# Designing a minibinder for a phosphoesterase

The target is a phosphoesterase from Thermanaerosceptrum fracticalcis.

Target sequence: MRCEVKFGIFGDTHGSIKELGDQGKIFNEVQFLVHTGDHWQDGLLIEKNWGIPVLAVKGNCDSGPAPSEFVFDIYDTRFFVTHGNNYGVKAGLHRLFYRASEVGAHYCIFGHTHIPYCEKINDIVFLNPGSWTWSRSERRYAGILLSLEENSWQCRFVHY

Starting binder sequence: MSEFGKLPEGTRYLMLRFRGVLSRRLASYAKAAEKKDPERAEVYREVMRGLDELDLEELAELRRRLAEAGDDPDKIYEVALEFRERIREKRREQ

Folding the sequences together gives this model.
Amino acid sequence: MRCEVKFGIFGDTHGSIKELGDQGKIFNEVQFLVHTGDHWQDGLLIEKNWGIPVLAVKGNCDSGPAPSEFVFDIYDTRFFVTHGNNYGVKAGLHRLFYRASEVGAHYCIFGHTHIPYCEKINDIVFLNPGSWTWSRSERRYAGILLSLEENSWQCRFVHY
Amino acid sequence: MSEFGKLPEGTRYLMLRFRGVLSRRLASYAKAAEKKDPERAEVYREVMRGLDELDLEELAELRRRLAEAGDDPDKIYEVALEFRERIREKRREQ
């Protein structure tokens, strides 16, 4: 039996990290975070301020040294992470699916559309946390929690 | 080539982020303990120096247990002692 693993996914934060932290006792519940891009440096500030390891990709609005995509493994589960802009995800997921298949992913984590998404296409689960939007009139915060429990991954949208 | 170099780039990236966070936290523990308990401070430094001996699961476990210990210095020290022994054991097995 594998140890329990829990991590969070968020992105398209555009400088709104205070509201994420203020809503987020989540940082005490997770072992690490994945930032899907569009202000990837927000992830580094969370890591510094909260002591939570953060993986990040560059989005279409980003610059600097973060990778544009990567693959990581947790036990036998492979995660592919990209912002998605290079795969035209606003027009559909077919190119992203092809790339995720090429790298052997079980999960494909992406952003860019600002639309929460969780759907299995063939053998790959596609996850988009949506945008961490901080409009004072709407007060909307969105993300995903992934938990490995009893050899099964559980996916839950979170809103704050 | 080490086992680290054979991992997917994102897995290596995640391990490096864990090591950075843990190194900073352990350095803070060592600084806090230095004056009143230099033996504890050295345990924290030994763990800090040995983080590259730990795989991803062990790095995540160490972080989780330190987080669970909170600000309790005795619980923090117990966790550090355990991981110091794990690191020493790995080095003996080179």

All structures and binding effects described here are computed predictions, not laboratory measurements.

## Around target Phe32 and Pro53

If the binder's Leu14 is swapped to Val and Phe18 to Ile, binding is likely to be far poorer. In the starting design these helix 1 residues together cover target Gln31, Phe32, Pro53 and Leu55. The variant cannot be placed reliably on the target. Smaller, beta-branched side chains may underfill this largely hydrophobic patch, though neither swap is tested alone.

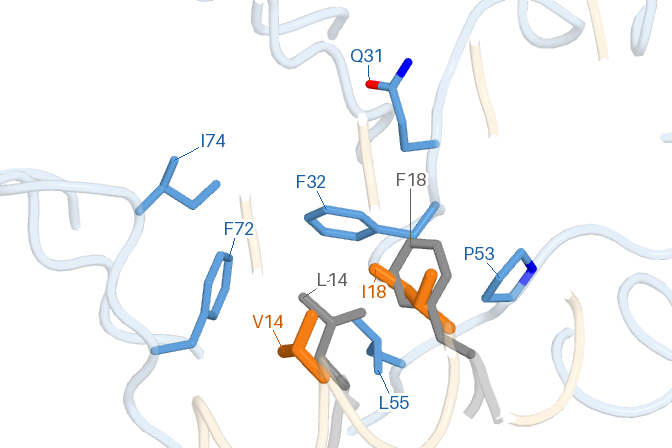
Leu14 to Val and Phe18 to Ile near target Phe32, Pro53 and Leu55, with old side chains gray, new ones orange and target residues blue. In every panel, a dashed line is a polar contact in that particular model; a bond that most other predictions lack is treated as absent in the text.

For Arg63 to Lys in helix 3, the predicted effect on binding is favorable. Arginine hydrogen-bonds to the backbone of target Val30 and Gly51 and rests on Pro53. Lysine gives up the Gly51 bond but adds contact with target Gln31 and Ile52, suggesting that its slimmer chain fits more snugly. Binder Ala60 and Glu61 also gain contacts, although Tyr13 loses some. This variant becomes the best design so far.

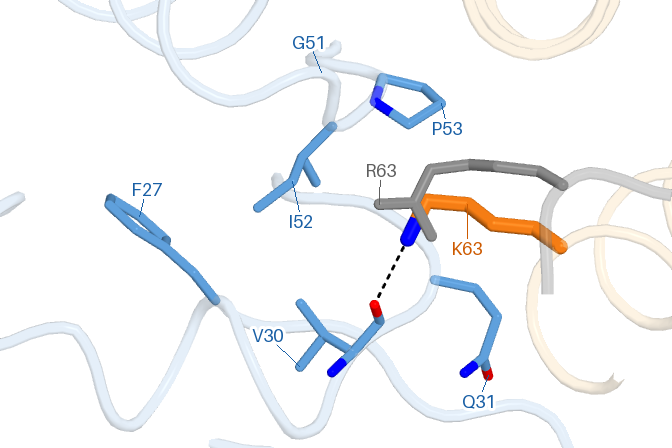
Arg63 to Lys beside target Val30, Gln31, Ile52 and Pro53.

Given Ala67 to Ser, the binder will likely bind about as well as the best design so far. This helix 3 alanine has no stable contact, and serine only grazes target Asn28. Ala67 stays.

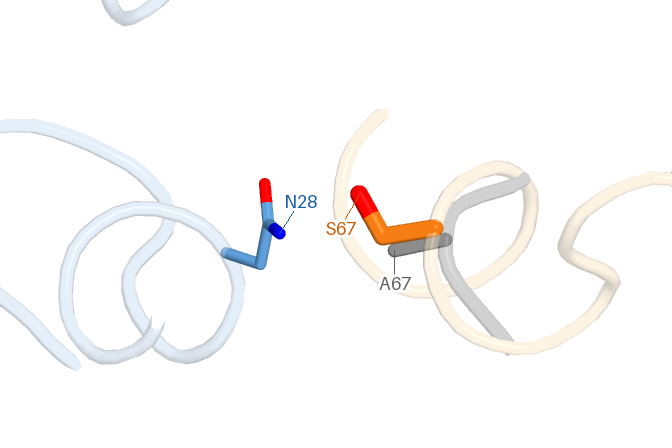
Ala67 to Ser near target Asn28.

With Arg17 to Tyr in helix 1, binding is expected to be much poorer. Arginine forms a salt bridge with target Glu47 and lies against Pro53. Tyrosine keeps the latter contact and hydrogen-bonds to the target's Gly51 backbone, but has no charge to offer Glu47. The binder shifts, and its Pro8, Glu9 and Thr11 lose contacts with the target strand from Phe70 to Phe72. The salt bridge probably helps position the helix, and Arg17 stays.

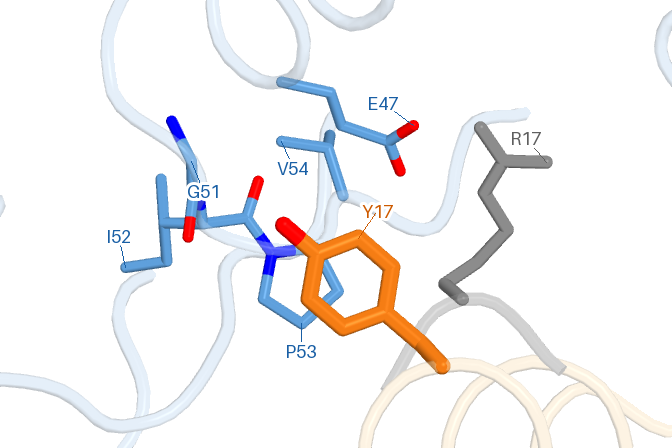
Arg17 to Tyr near target Glu47, Gly51 and Pro53.

## Along the target from Phe70 to Tyr75

For Glu9 to Asp in helix 1 with Arg64 to Lys in helix 3, the prediction is unfavorable. Glu9 leans on target Phe70, whereas the shorter aspartate only brushes Val71. Binder Pro8 and Tyr13 also lose contacts along this strand, while Lys64 meets target Gln31 just as arginine does. The cost may lie in how helix 1 sits, and neither swap is kept.

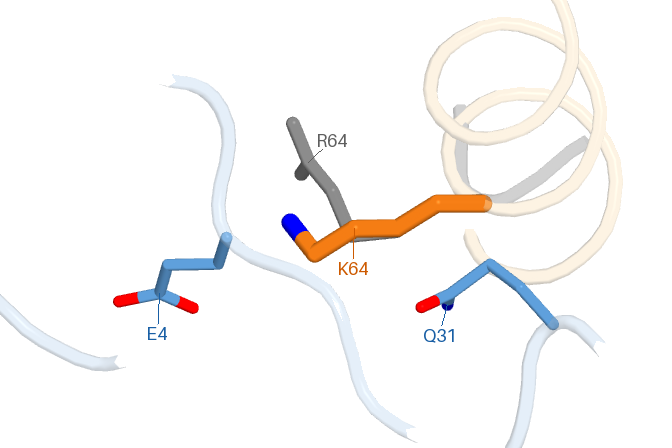
Arg64 to Lys near target Glu4 and Gln31.

Given Pro8 to Phe and Arg25 to Trp, the binder will likely bind far worse. Pro8, in the loop before helix 1, touches target Val71. Phenylalanine reaches target Pro67 and Phe70 and makes a backbone hydrogen bond with Val71, but binder Glu9 and Tyr13 lose Phe70. Position 25 in helix 1 only skims target Gly51 with either side chain. The new ring at position 8 may displace its neighbors, and the pair is rejected.

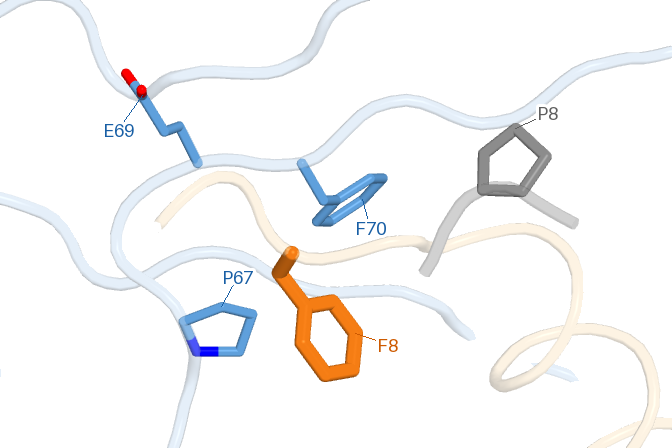
Pro8 to Phe near target Pro67, Glu69 and Phe70, with the old binder laid onto the new pose.

If Pro8 to Leu and Thr11 to Phe are made together, binding is likely to be much poorer. Thr11, in helix 1, sits against target Phe72 and hydrogen-bonds to the backbone of Asp73. Phenylalanine lacks threonine's hydroxyl and needs more room. Neither new residue holds a contact, the binder moves, and its Glu57 leaves target Tyr75. Both swaps are dropped.

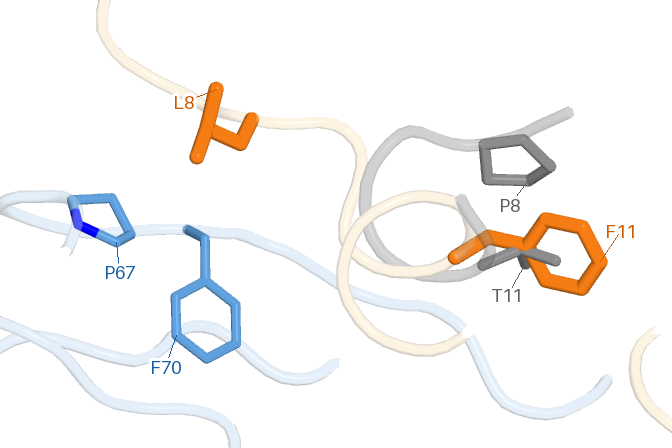
Pro8 to Leu and Thr11 to Phe, with target Pro67 and Phe70 and the old binder laid onto the new pose.

Glu9 to Asp with Leu56 to Asp receives a strongly unfavorable prediction. Asp9 again trades target Phe70 for a faint touch on Val71. Leu56, in helix 3, lightly meets target Asp73 and Ile74, while Asp56 makes no lasting contact. The pose changes, and binder Pro8 and Thr11 lose their hold on the strand. A negative charge may be unwelcome so near target Asp73, and neither swap is kept.

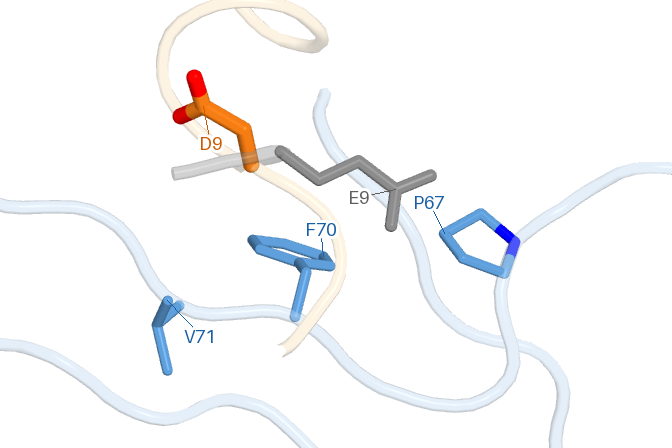
Glu9 to Asp near target Pro67, Phe70 and Val71.

With Glu57 to Val in helix 3, the binder will likely bind no differently. Glutamate touches target Tyr75 and hydrogen-bonds to its backbone. Valine keeps only the touch, so the bond appears dispensable. Glu57 stays.

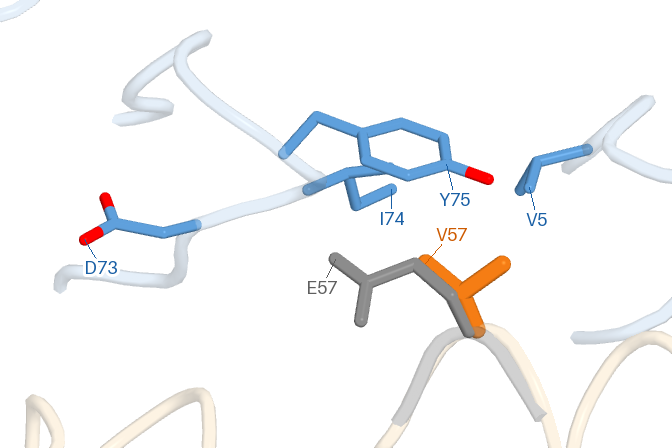
Glu57 to Val near target Ile74 and Tyr75.

If Gly10 to Trp and Arg64 to Thr are made, binding is likely to be far poorer. Gly10, in helix 1, makes a backbone hydrogen bond with target Val71, and Arg64 touches target Gln31. No dependable binding arrangement emerges for the variant, which is discarded. So close a backbone approach plausibly leaves no room for tryptophan, though Thr64 may contribute.

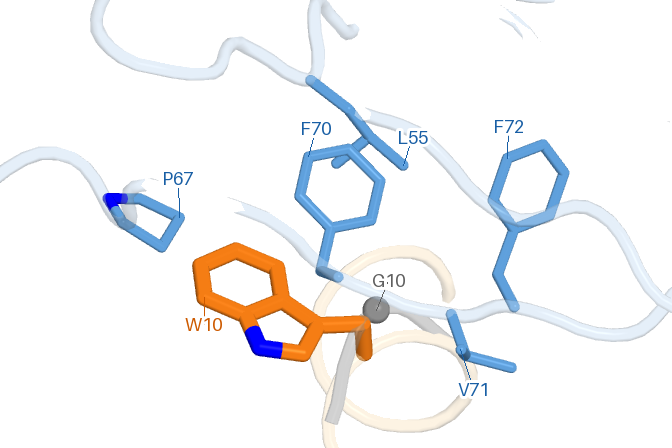
Gly10 to Trp near target Phe70, Val71 and Phe72.

## Facing target Leu55 and Gln31

For Leu14 to Trp with Ala60 to Thr in helix 3, the prediction is strongly unfavorable. Trp14 keeps leucine's contact with target Phe32 and adds Leu55, while Thr60 touches target Gln31 as alanine does. However, the binder shifts, and its Pro8, Glu9 and Thr11 lose contacts along the target strand. The bulky indole may prop helix 1 away. The pair is dropped.

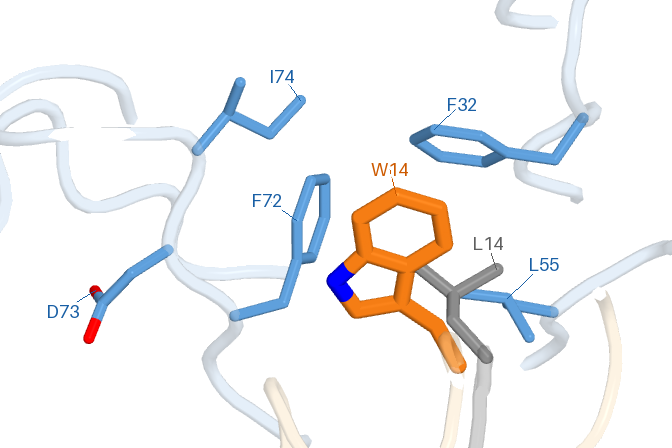
Leu14 to Trp near target Phe32, Leu55 and Phe72.

Given Tyr13 to Glu and Arg17 to Gln, both in helix 1, the binder will likely bind much worse. Tyr13 spans target Leu55 and Phe70, but glutamate keeps only Leu55. Gln17 hydrogen-bonds to the backbone of target Val54, giving up Pro53 and the Glu47 salt bridge, and binder Val21 also loses Glu47. As with tyrosine at position 17, the missing positive charge is a plausible cause. Neither swap is kept.

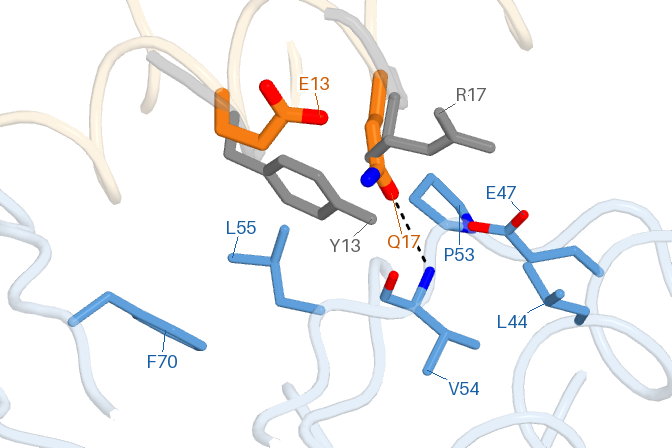
Arg17 to Gln and Tyr13 to Glu near target Glu47, Pro53, Leu55 and Phe70.

If Glu9 to Asp is combined with Ala60 to Ile, binding is likely to be better. Alanine reaches only target Gln31, whereas isoleucine also meets Val5 and Phe32, apparently filling hydrophobic space. Asp9 now keeps target Phe70 and hydrogen-bonds to the Val71 backbone. Its earlier pairings fared worse, so its effect may depend on context, and neither swap can take sole credit. Both enter the best design so far.

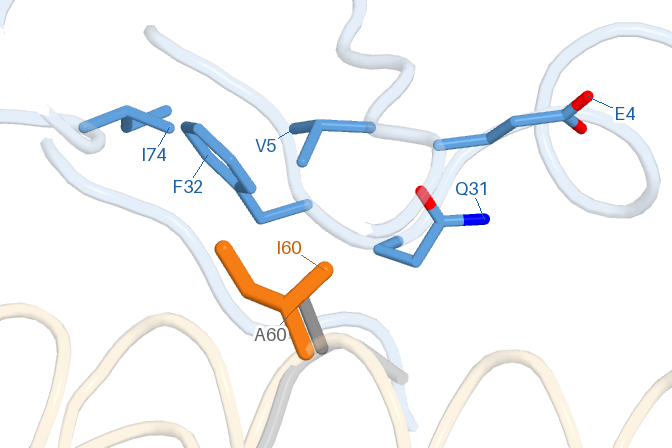
Ala60 to Ile near target Val5, Gln31 and Phe32.

On this new background, Tyr13 to Glu with Arg64 to Lys is predicted to be neutral. Glu13 retains both target Leu55 and Phe70, perhaps through its methylene groups. Lys64 keeps target Gln31 and adds a salt bridge with Glu4, without a net gain for the pair. Neither is adopted.

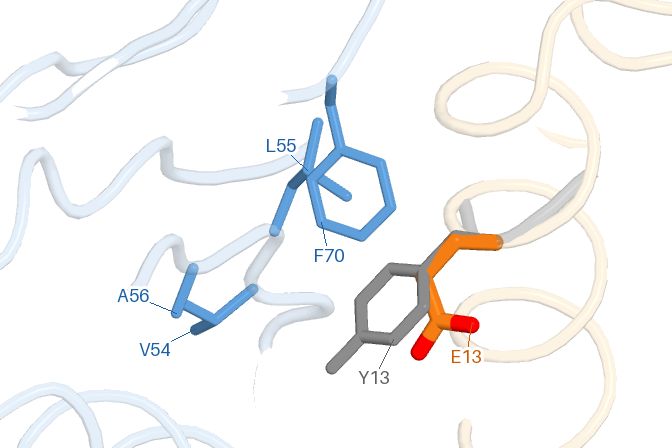
Tyr13 to Glu near target Leu55 and Phe70.

Given Tyr13 to Glu and Met48 to Ala, the binder will likely bind about the same. Glu13 again holds target Leu55 and Phe70, and position 48 in helix 2 has no consistent contact either way. This tolerance points toward Gln17 as the earlier liability, although the background differs. The best design so far is unchanged.

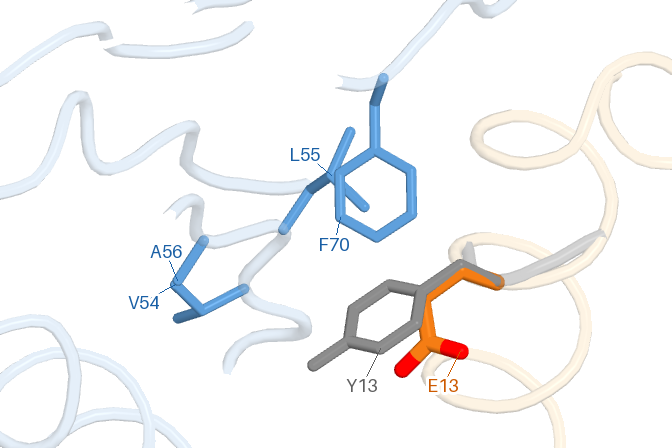
Tyr13 to Glu beside target Val54, Leu55, Ala56 and Phe70.

With Arg64 to Lys alone, binding is expected to be comparable. Both side chains rest on target Gln31, and binder Leu56 gains contact with target Ile74. The Glu4 salt bridge does not recur, so it seems unreliable. Arg64 stays.

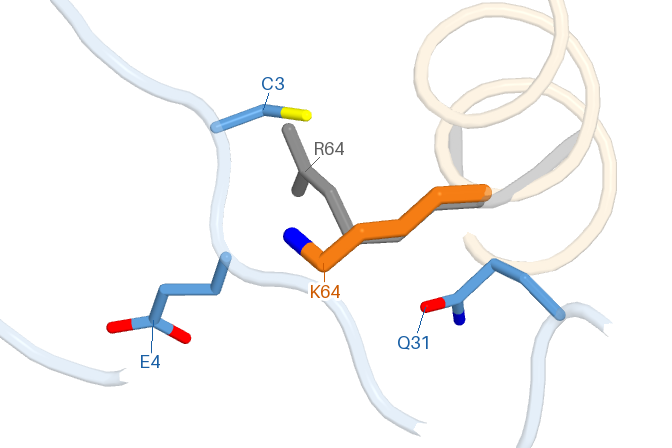
Arg64 to Lys near target Cys3, Glu4 and Gln31.

## The whole interface

The best design overall carries Glu9 to Asp, Ala60 to Ile and Arg63 to Lys. Its interface is modelled with confidence, and it is predicted to bind better than the starting design.

Final binder sequence: MSEFGKLPDGTRYLMLRFRGVLSRRLASYAKAAEKKDPERAEVYREVMRGLDELDLEELIELKRRLAEAGDDPDKIYEVALEFRERIREKRREQ

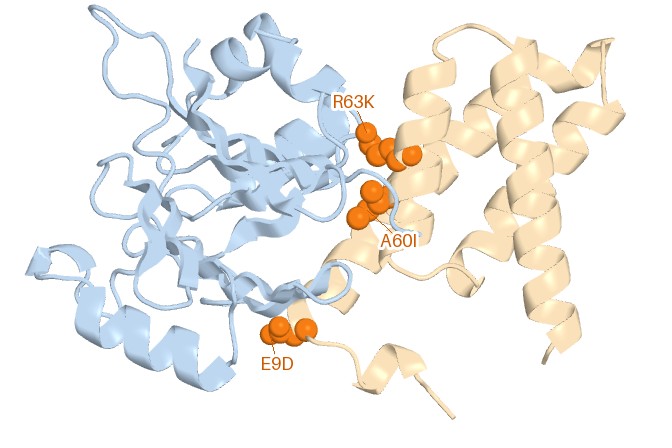
The final complex, with the target pale blue, the binder pale orange and the side chains that differ from the start as orange spheres.

The predictions favor a binder whose helix 1 lies close to the target strand around Val71, with Pro8, Asp9, a tiny Gly10 and a hydrogen-bonding Thr11. They favor hydrophobic Leu14 and Phe18 over target Phe32, Pro53 and Leu55, and positively charged Arg17 opposite target Glu47. In helix 3, they favor a branched hydrophobic Ile60 toward target Val5 and Phe32, modelled together with Asp9, and a slender Lys63 against target Ile52 and Pro53. Binder positions 13, 48, 57, 64 and 67 accept some substitutions with little predicted change.

The predictions argue against removing the charge at binder position 17. On evidence from paired swaps only, they also discourage bulky residues at 8, 10, 11 and 14, shrinking 14 and 18 together, and aspartate at 56.